A tryptophan surrounded by arginines marks this largely helical site on the target, a sensor of an ECF-type sigma factor from Cryptobacteroides. The binder is a 63-residue miniprotein with three helices. All structures and binding effects here are computed, not measured.

Target sequence: MKRILTFALAAAMAMPALFSQDRDSGWRDRIRSERIAFITEELSLTSKEAEKFWPVYNTFRDRKAEAQKAIRDAYRALDEAVREGNATDKCISDYVEALDAKAGIETQALKEYRKVLPAEKIARLYIAEEKFRMQQIHRLHHGPDRDAHRRPAPEKPKCR

Starting binder: EDDDDDEEARAAAEEVVDAYREARDSDDDPPDIRIAMNLLYYALYRFDDQFELLIAIIREELS

Here is the predicted structure of the unmutated complex.
């Protein structure tokens, strides 16, 4: 298994690999660092708050990631059952339970955030998460123009 | 198992990139990117736990 995976990874890296290899080695760290900096600034986290907050945030981020994977697995099983003409009752229940489990993790996270942050900063956290997501999506549409973020696109061209 | 999830996320990202490239290559002015946007949002919904991977791939391939 490990040797087979190594061959497949090496073969894939031969064609887009230079691109993929450089990105894979640091991509998660770079964007994760951007998120940490953004949240820290938006919440005006003090050093003491950060020491207590980030372990909680990271714990629930990991739990949400596991729950998201469970949703994908349950969806895949449901989709396969439908396509194969197999029984679906358990797949339906498993899918809905996976959705509920992820939502339940959000409620649990809020309880733990209340122990380490004042309510105003918790509200700012949820807003910052959405802002960061939208900023990353916005960057995809800007393309390579690095100076656009300092000044908005030219206002009111003749086209929309 | 984790490698399989990474492969699916990468495939989703490449589908998004392909849709953006097709929209940009069309005759439309401005390009109609609604299909590409829908694929992007669906990929980010399905692979929310791999947001950084998706953004990194799409951003680099469209740069």
């Amino acid at each position: 298994m490990k040797r087979i995976l190594t061959f497949a990874l090496a073969a894939a890296m031969a064609m887009p690999a230079l691109f993929s290899q450089d990105r894979d080695s640091g991509w998660r760290d770079r964007i994760r660092s951007e998120r940490i900096a953004f949240i820290t600034e938006e919440l005006s986290l003090t050093s003491k708050e950060a020491e207590k907050f980030w372990p909680v945030y990271n714990t629930f981020r990991d739990r949400k990631a596991e729950a998201q994977k469970a949703i994908r697995d349950a969806y895949r099983a449901l989709d396969e059952a439908v396509r194969e003409g197999n029984a679906t009752d358990k797949c339906i229940s498993d899918y809905v339970e996976a959705l509920d489990a992820k939502a339940g993790i959000e409620t649990q996270a809020l309880k733990e955030y209340r122990k380490v942050l004042p309510a105003e900063k918790i509200a700012r956290l949820y807003i910052a998460e959405e802002k960061f997501r939208m900023q990353q999506i916005h960057r995809l549409h800007h393309g390579p123009d690095r100076d656009a973020h300092r000044r908005p696109a030219p206002e009111k061209p003749k086209c929309r | 198992e984790d490698d399989d999830d990474d492969e699916e996320a990468r495939a989703a990202a490449e589908e998004v990139v392909d849709a953006y490239r097709e929209a940009r290559d069309s005759d439309d002015d401005p390009p109609d990117i609604r299909i590409a946007m829908n694929l992007l949002y669906y990929a980010l919904y399905r692979f929310d736990d791999q947001f950084e991977l998706l953004i990194a791939i799409i951003r680099e391939e469209l740069s």

Each mutant is built on and compared with the current lead, initially the starting binder.

### Mutant 1: Y20→Q, R46→Y

With Y20→Q and R46→Y, predicted affinity holds steady. Binder Q20 keeps the hydrogen bond to target H141 but loses the ring's packing. Binder Y46 removes a positive charge near target R76 and rests against target R72. The pose shifts, but position 46 keeps its backbone hydrogen bonds to target Q68 and R72. The lead is unchanged.

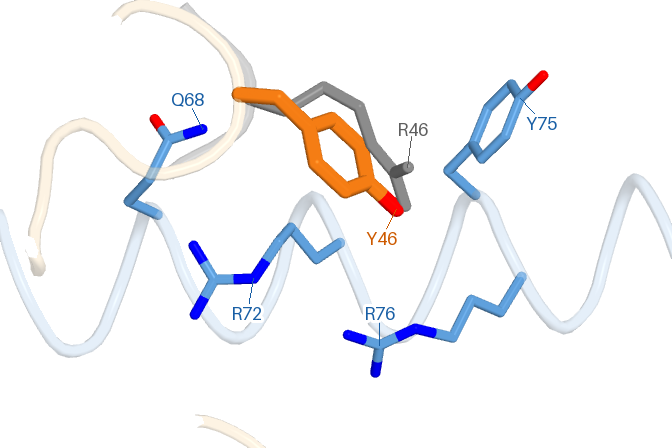
R46→Y near target Q68, R72 and R76, with the old side chain gray, the new one orange and target residues blue. In every panel, a dashed line is a polar contact in that particular model; a bond that most other predictions lack is treated as absent in the text.

### Mutant 2: D3→S, E52→Q

With D3→S and E52→Q, binding is expected to fall sharply, and no reliable complex emerges. In the lead, binder D3 has no steady contact, whereas E52 forms salt bridges with target R35 and R61. Neutralizing that carboxylate is the likelier cause.

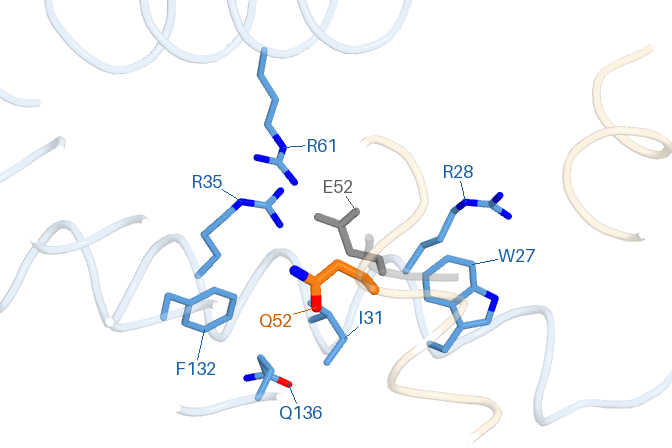
E52→Q beside target R28, I31, R35 and R61.

### Mutant 3: E1→S, E60→S

E1→S and E60→S give a tighter predicted grip. Binder position 1 has no lasting contact either way, while position 60 trades a salt bridge with target R23 for packing against target W27. A small side chain may suit that ring, though the mutations aren't tested separately. This becomes the current lead.

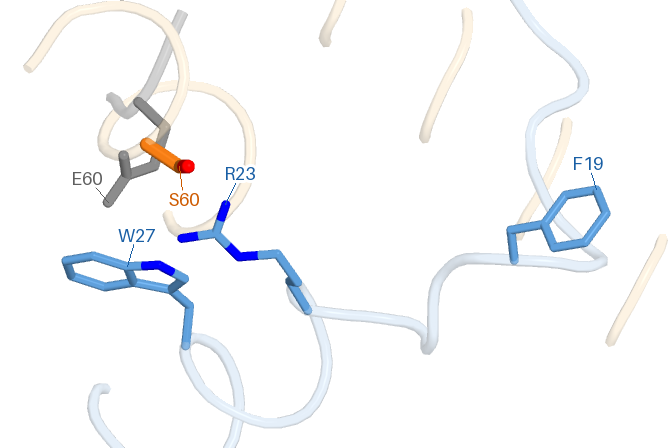
E60→S with target F19, R23 and W27.

### Mutant 4: R46→T, R59→K

Making R46→T and R59→K would probably leave binding about the same. Binder T46 retains the backbone hydrogen bonds, which need no particular side chain. In a shifted pose, binder K59 still lies against target W27 and L140 but loses arginine's links to target E34 and Q136. The contacts don't explain why this costs so little. Neither mutation is kept.

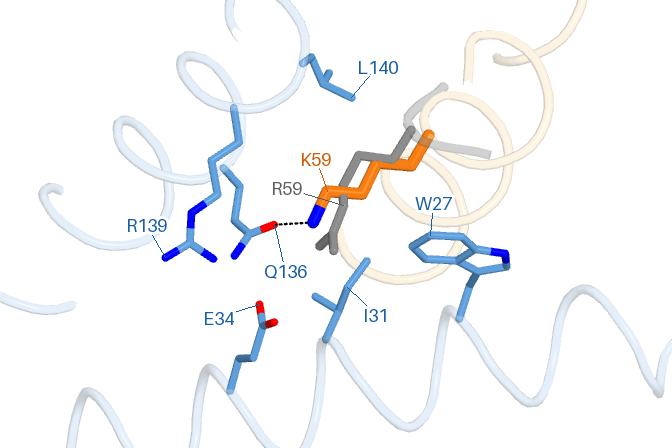
R59→K among target W27, E34, Q136 and L140.

### Mutant 5: D49→E, I58→L

Change D49→E and I58→L, and the modelled hold is looser. Binder L58 still meets target L140. The longer E49, however, gives up target Q68 and the salt bridge to target R72, and neighboring binder D48 loses target Q68 and K102. This suggests the loop needs aspartate's short reach as well as its charge.

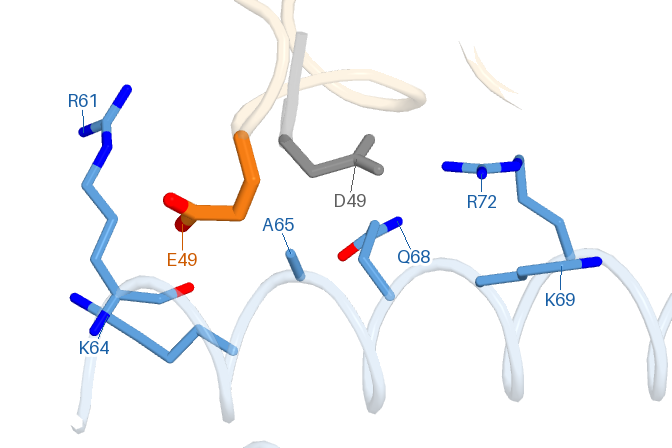
D49→E with target K64, A65, Q68 and R72.

### Mutant 6: L44→R, I55→H, I58→V

In the L44→R, I55→H, I58→V mutant, the predicted interaction is greatly weakened, with no dependable placement. In the lead, binder L44 covers target I137, and binder I55 and I58 share target L140. Adding charge and polarity while trimming a side chain plausibly spoils this hydrophobic patch.

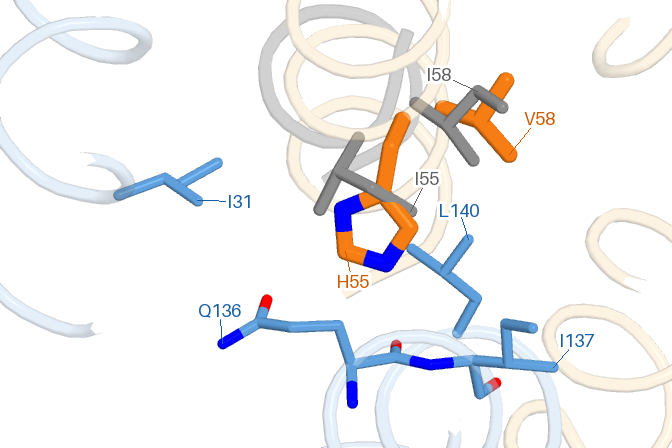
I55→H and I58→V laid onto the lead's pose, near target I31, Q136, I137 and L140.

### Mutant 7: F47→Y, E52→D

For F47→Y with E52→D, computed affinity barely moves, so the lead stays. Either ring at binder position 47 lies against target R72. Binder D52 pairs with target R35 and R61, suggesting that charge matters more than length here.

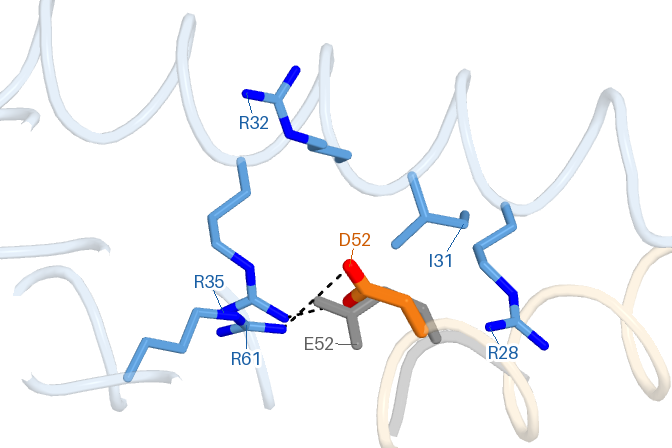
E52→D beside target I31, R35 and R61.

### Mutant 8: D6→P, L53→S

With D6→P and L53→S, binding is expected to stay level. Binder D6 only grazes target R28, so proline has little to lose. Binder S53 gives up most of leucine's contact with target D24 and R28, which therefore looks dispensable. Neither mutation carries forward.

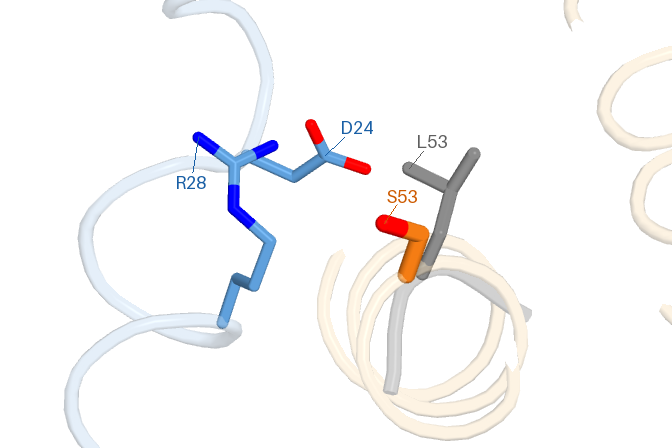
L53→S next to target D24 and R28.

### Mutant 9: R24→E, A56→M

R24→E and A56→M leave the predicted grip no tighter or looser, and the lead stands. Binder position 24 loses only a glancing touch on target L140. Binder M56 sits on target W27 as alanine does, perhaps helped by its flexibility, although binder E52 and L53 stop packing against target R28.

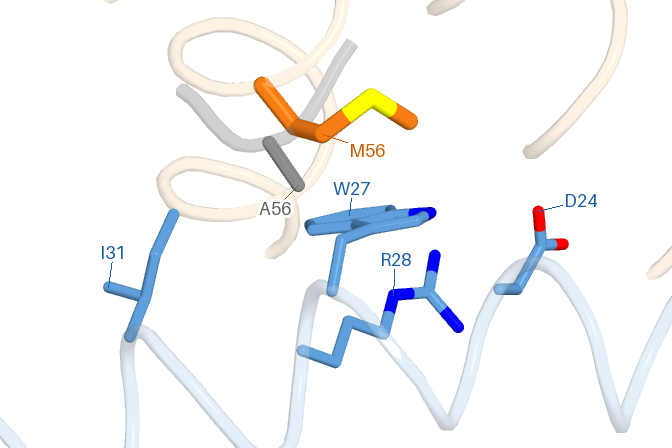
A56→M with target D24, W27, R28 and I31.

### Mutant 10: L53→M, I58→P

Making L53→M and I58→P would probably compromise binding severely, and the binder finds no convincing position. Since binder position 53 tolerates serine, proline is the main suspect. It replaces a side chain touching target L140 and, lacking an amide hydrogen, probably disrupts the binder's third helix.

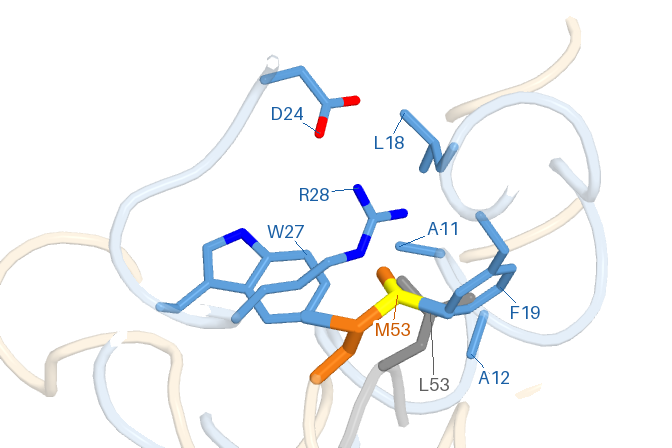
L53→M near target D24, W27 and R28.

### Mutant 11: Y20→Q, A56→I

Change Y20→Q and A56→I, and the computed hold is far looser, with the docking uncertain. Y20→Q passes without harm in mutant 1, which points toward binder position 56. Methionine fits there, so isoleucine's β-branching, awkward in a helix pressed against target W27, is a better guess than size.

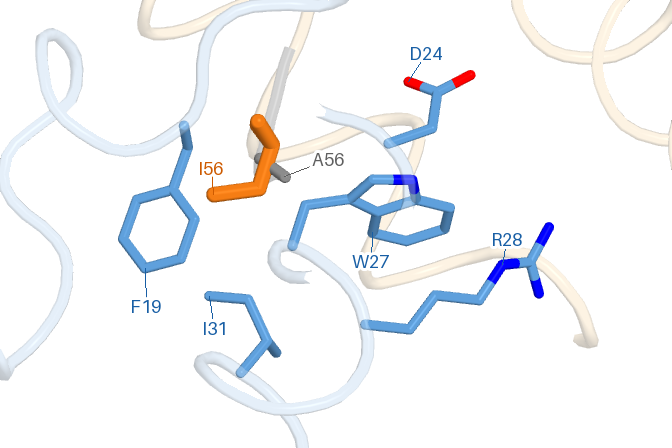
A56→I beside target W27, R28 and I31.

### Mutant 12: R10→E, L53→A, A56→P

In the R10→E, L53→A, A56→P mutant, the modelled interaction is much weaker and has no trustworthy geometry. Binder R10 normally pairs with target D24, so glutamate could turn attraction into repulsion. Proline may also distort the binder helix facing target W27. These effects can't be separated.

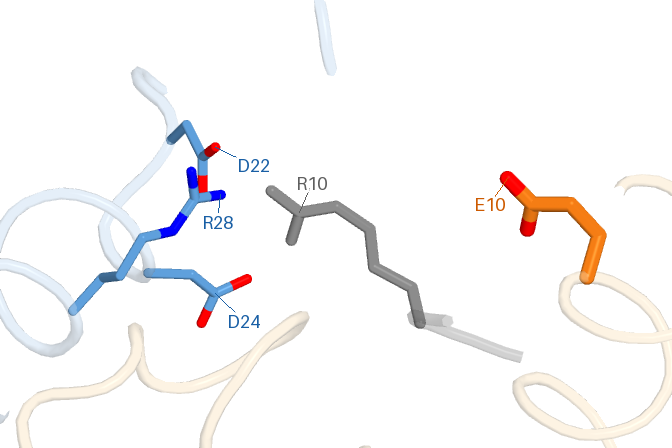
R10→E superimposed on the lead's pose, with target D22, D24 and R28.

### Mutant 13: E52→V, L53→H

For E52→V with L53→H, predicted affinity declines steeply, leaving no clear binding mode. Valine cannot replace binder E52's salt bridge to target R35, echoing the glutamine result. Histidine near target D24 and R28 may add to the damage.

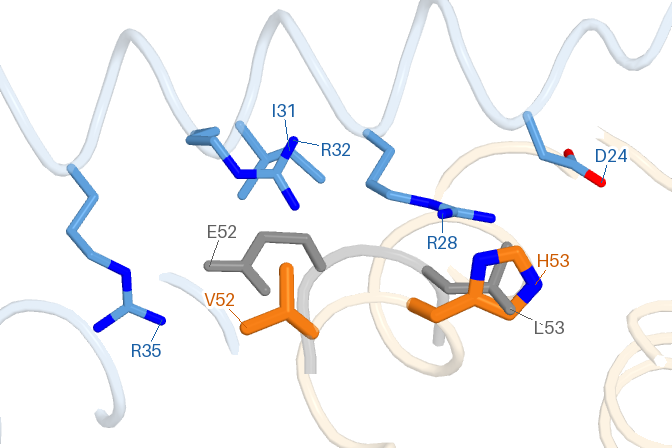
E52→V and L53→H placed on the lead's pose, near target D24, R28, I31 and R35.

### Mutant 14: Y20→Q, L44→K, E52→R

With Y20→Q, L44→K and E52→R, binding is expected to drop far below the lead's, and no credible arrangement appears. Judging from the lead, binder R52 would face target R35 with a like charge, and binder K44 would bring a charge to hydrophobic target I137. Either could be costly.

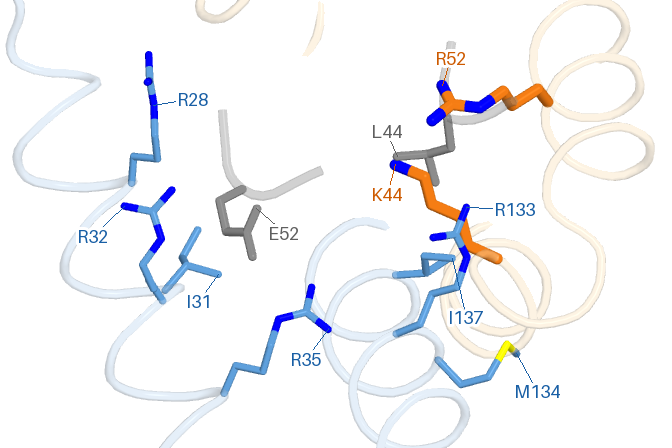
E52→R and L44→K overlaid on the lead's pose, with target R28, R35, R133 and I137.

### Mutant 15: M37→D, Y41→L, Q50→K

M37→D, Y41→L and Q50→K tighten the predicted grip. The local contacts don't explain it: binder D37 only brushes target H141, where methionine packs, binder L41 has no steady partner, and binder K50 approaches the like charges of target R28 and R72. Binder F51 does gain contact with target I137, so the benefit may be indirect. All three mutations enter the current lead.

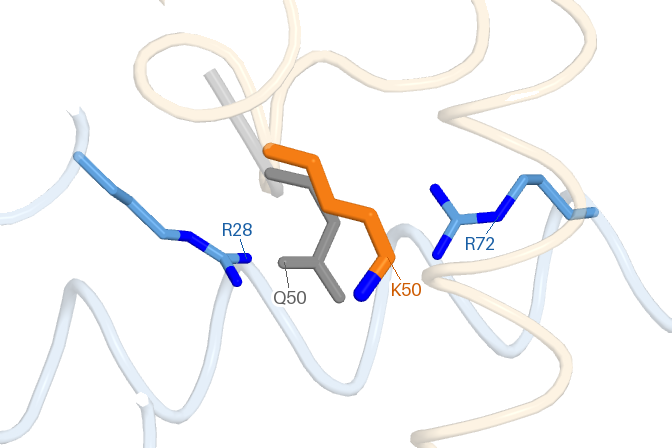
Q50→K with target R28 and R72.

### Mutant 16: L44→Y, Y45→F, F51→Y

Making L44→Y, Y45→F and F51→Y would probably damage binding badly. Binder positions 44 and 45 keep their partners, target I137 and Q68. Binder Y51, though, leaves target Q136 and I137 for target R35 and F132, and binder L40 loses target L140. The added hydroxyl may fit poorly, but extra bulk at position 44 could also be responsible.

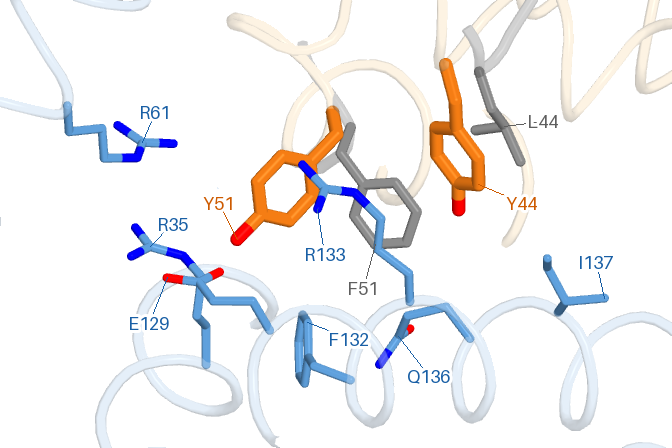
F51→Y and L44→Y among target R35, F132, R133, Q136 and I137.

### Mutant 17: I33→Y, I55→M

Change I33→Y and I55→M, and the predicted hold is tighter. Where binder I33 has no steady contact, tyrosine lies against target H141 and hydrogen bonds to its backbone. Binder M55 keeps target Q136 and L140 but releases target I31, while binder Y20 and R24 engage target L140. Tyrosine's reach is a plausible explanation, though methionine may contribute. Both are kept.

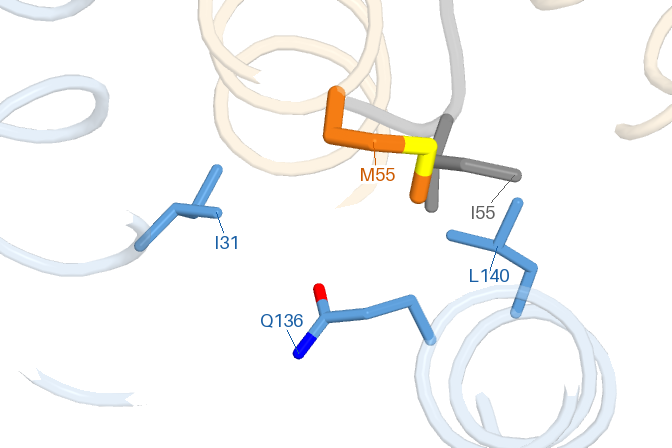
I55→M beside target I31, Q136 and L140.

### What the predictions favor

Mutant 17 is the best design overall, predicted to bind far better than the start. It carries E1→S, I33→Y, M37→D, Y41→L, Q50→K, I55→M and E60→S.

Final binder: SDDDDDEEARAAAEEVVDAYREARDSDDDPPDYRIADNLLLYALYRFDDKFELLMAIIRSELS

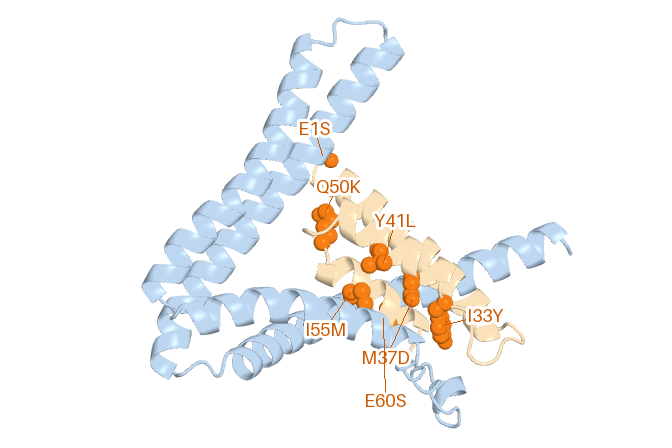
The final complex, with the target pale blue, the binder pale orange and side chains that differ from the start as orange spheres.

The predictions favor acids facing the target's arginines. Binder position 52 takes glutamate or aspartate opposite target R35 and R61, and every mutant lacking that acid fares far worse, though each has other mutations too. Binder position 49 appears to prefer aspartate for target R72.

They also favor nonpolar binder side chains against the target helix spanning F132 to L140: phenylalanine at 51, methionine or isoleucine at 55, and isoleucine at 58. Leucine remains the safest choice at 44, although it makes no steady contact in the final complex. At the edges, the best binder offers Y33 to target H141, and the small A56 and S60 to target W27. Binder positions 46 and 47 look more forgiving.

On this computed evidence, avoid proline in the binder's third helix, β-branching at 56, positive charge at 44, loss of the acid at 52, and more polar rings at 51 or 55.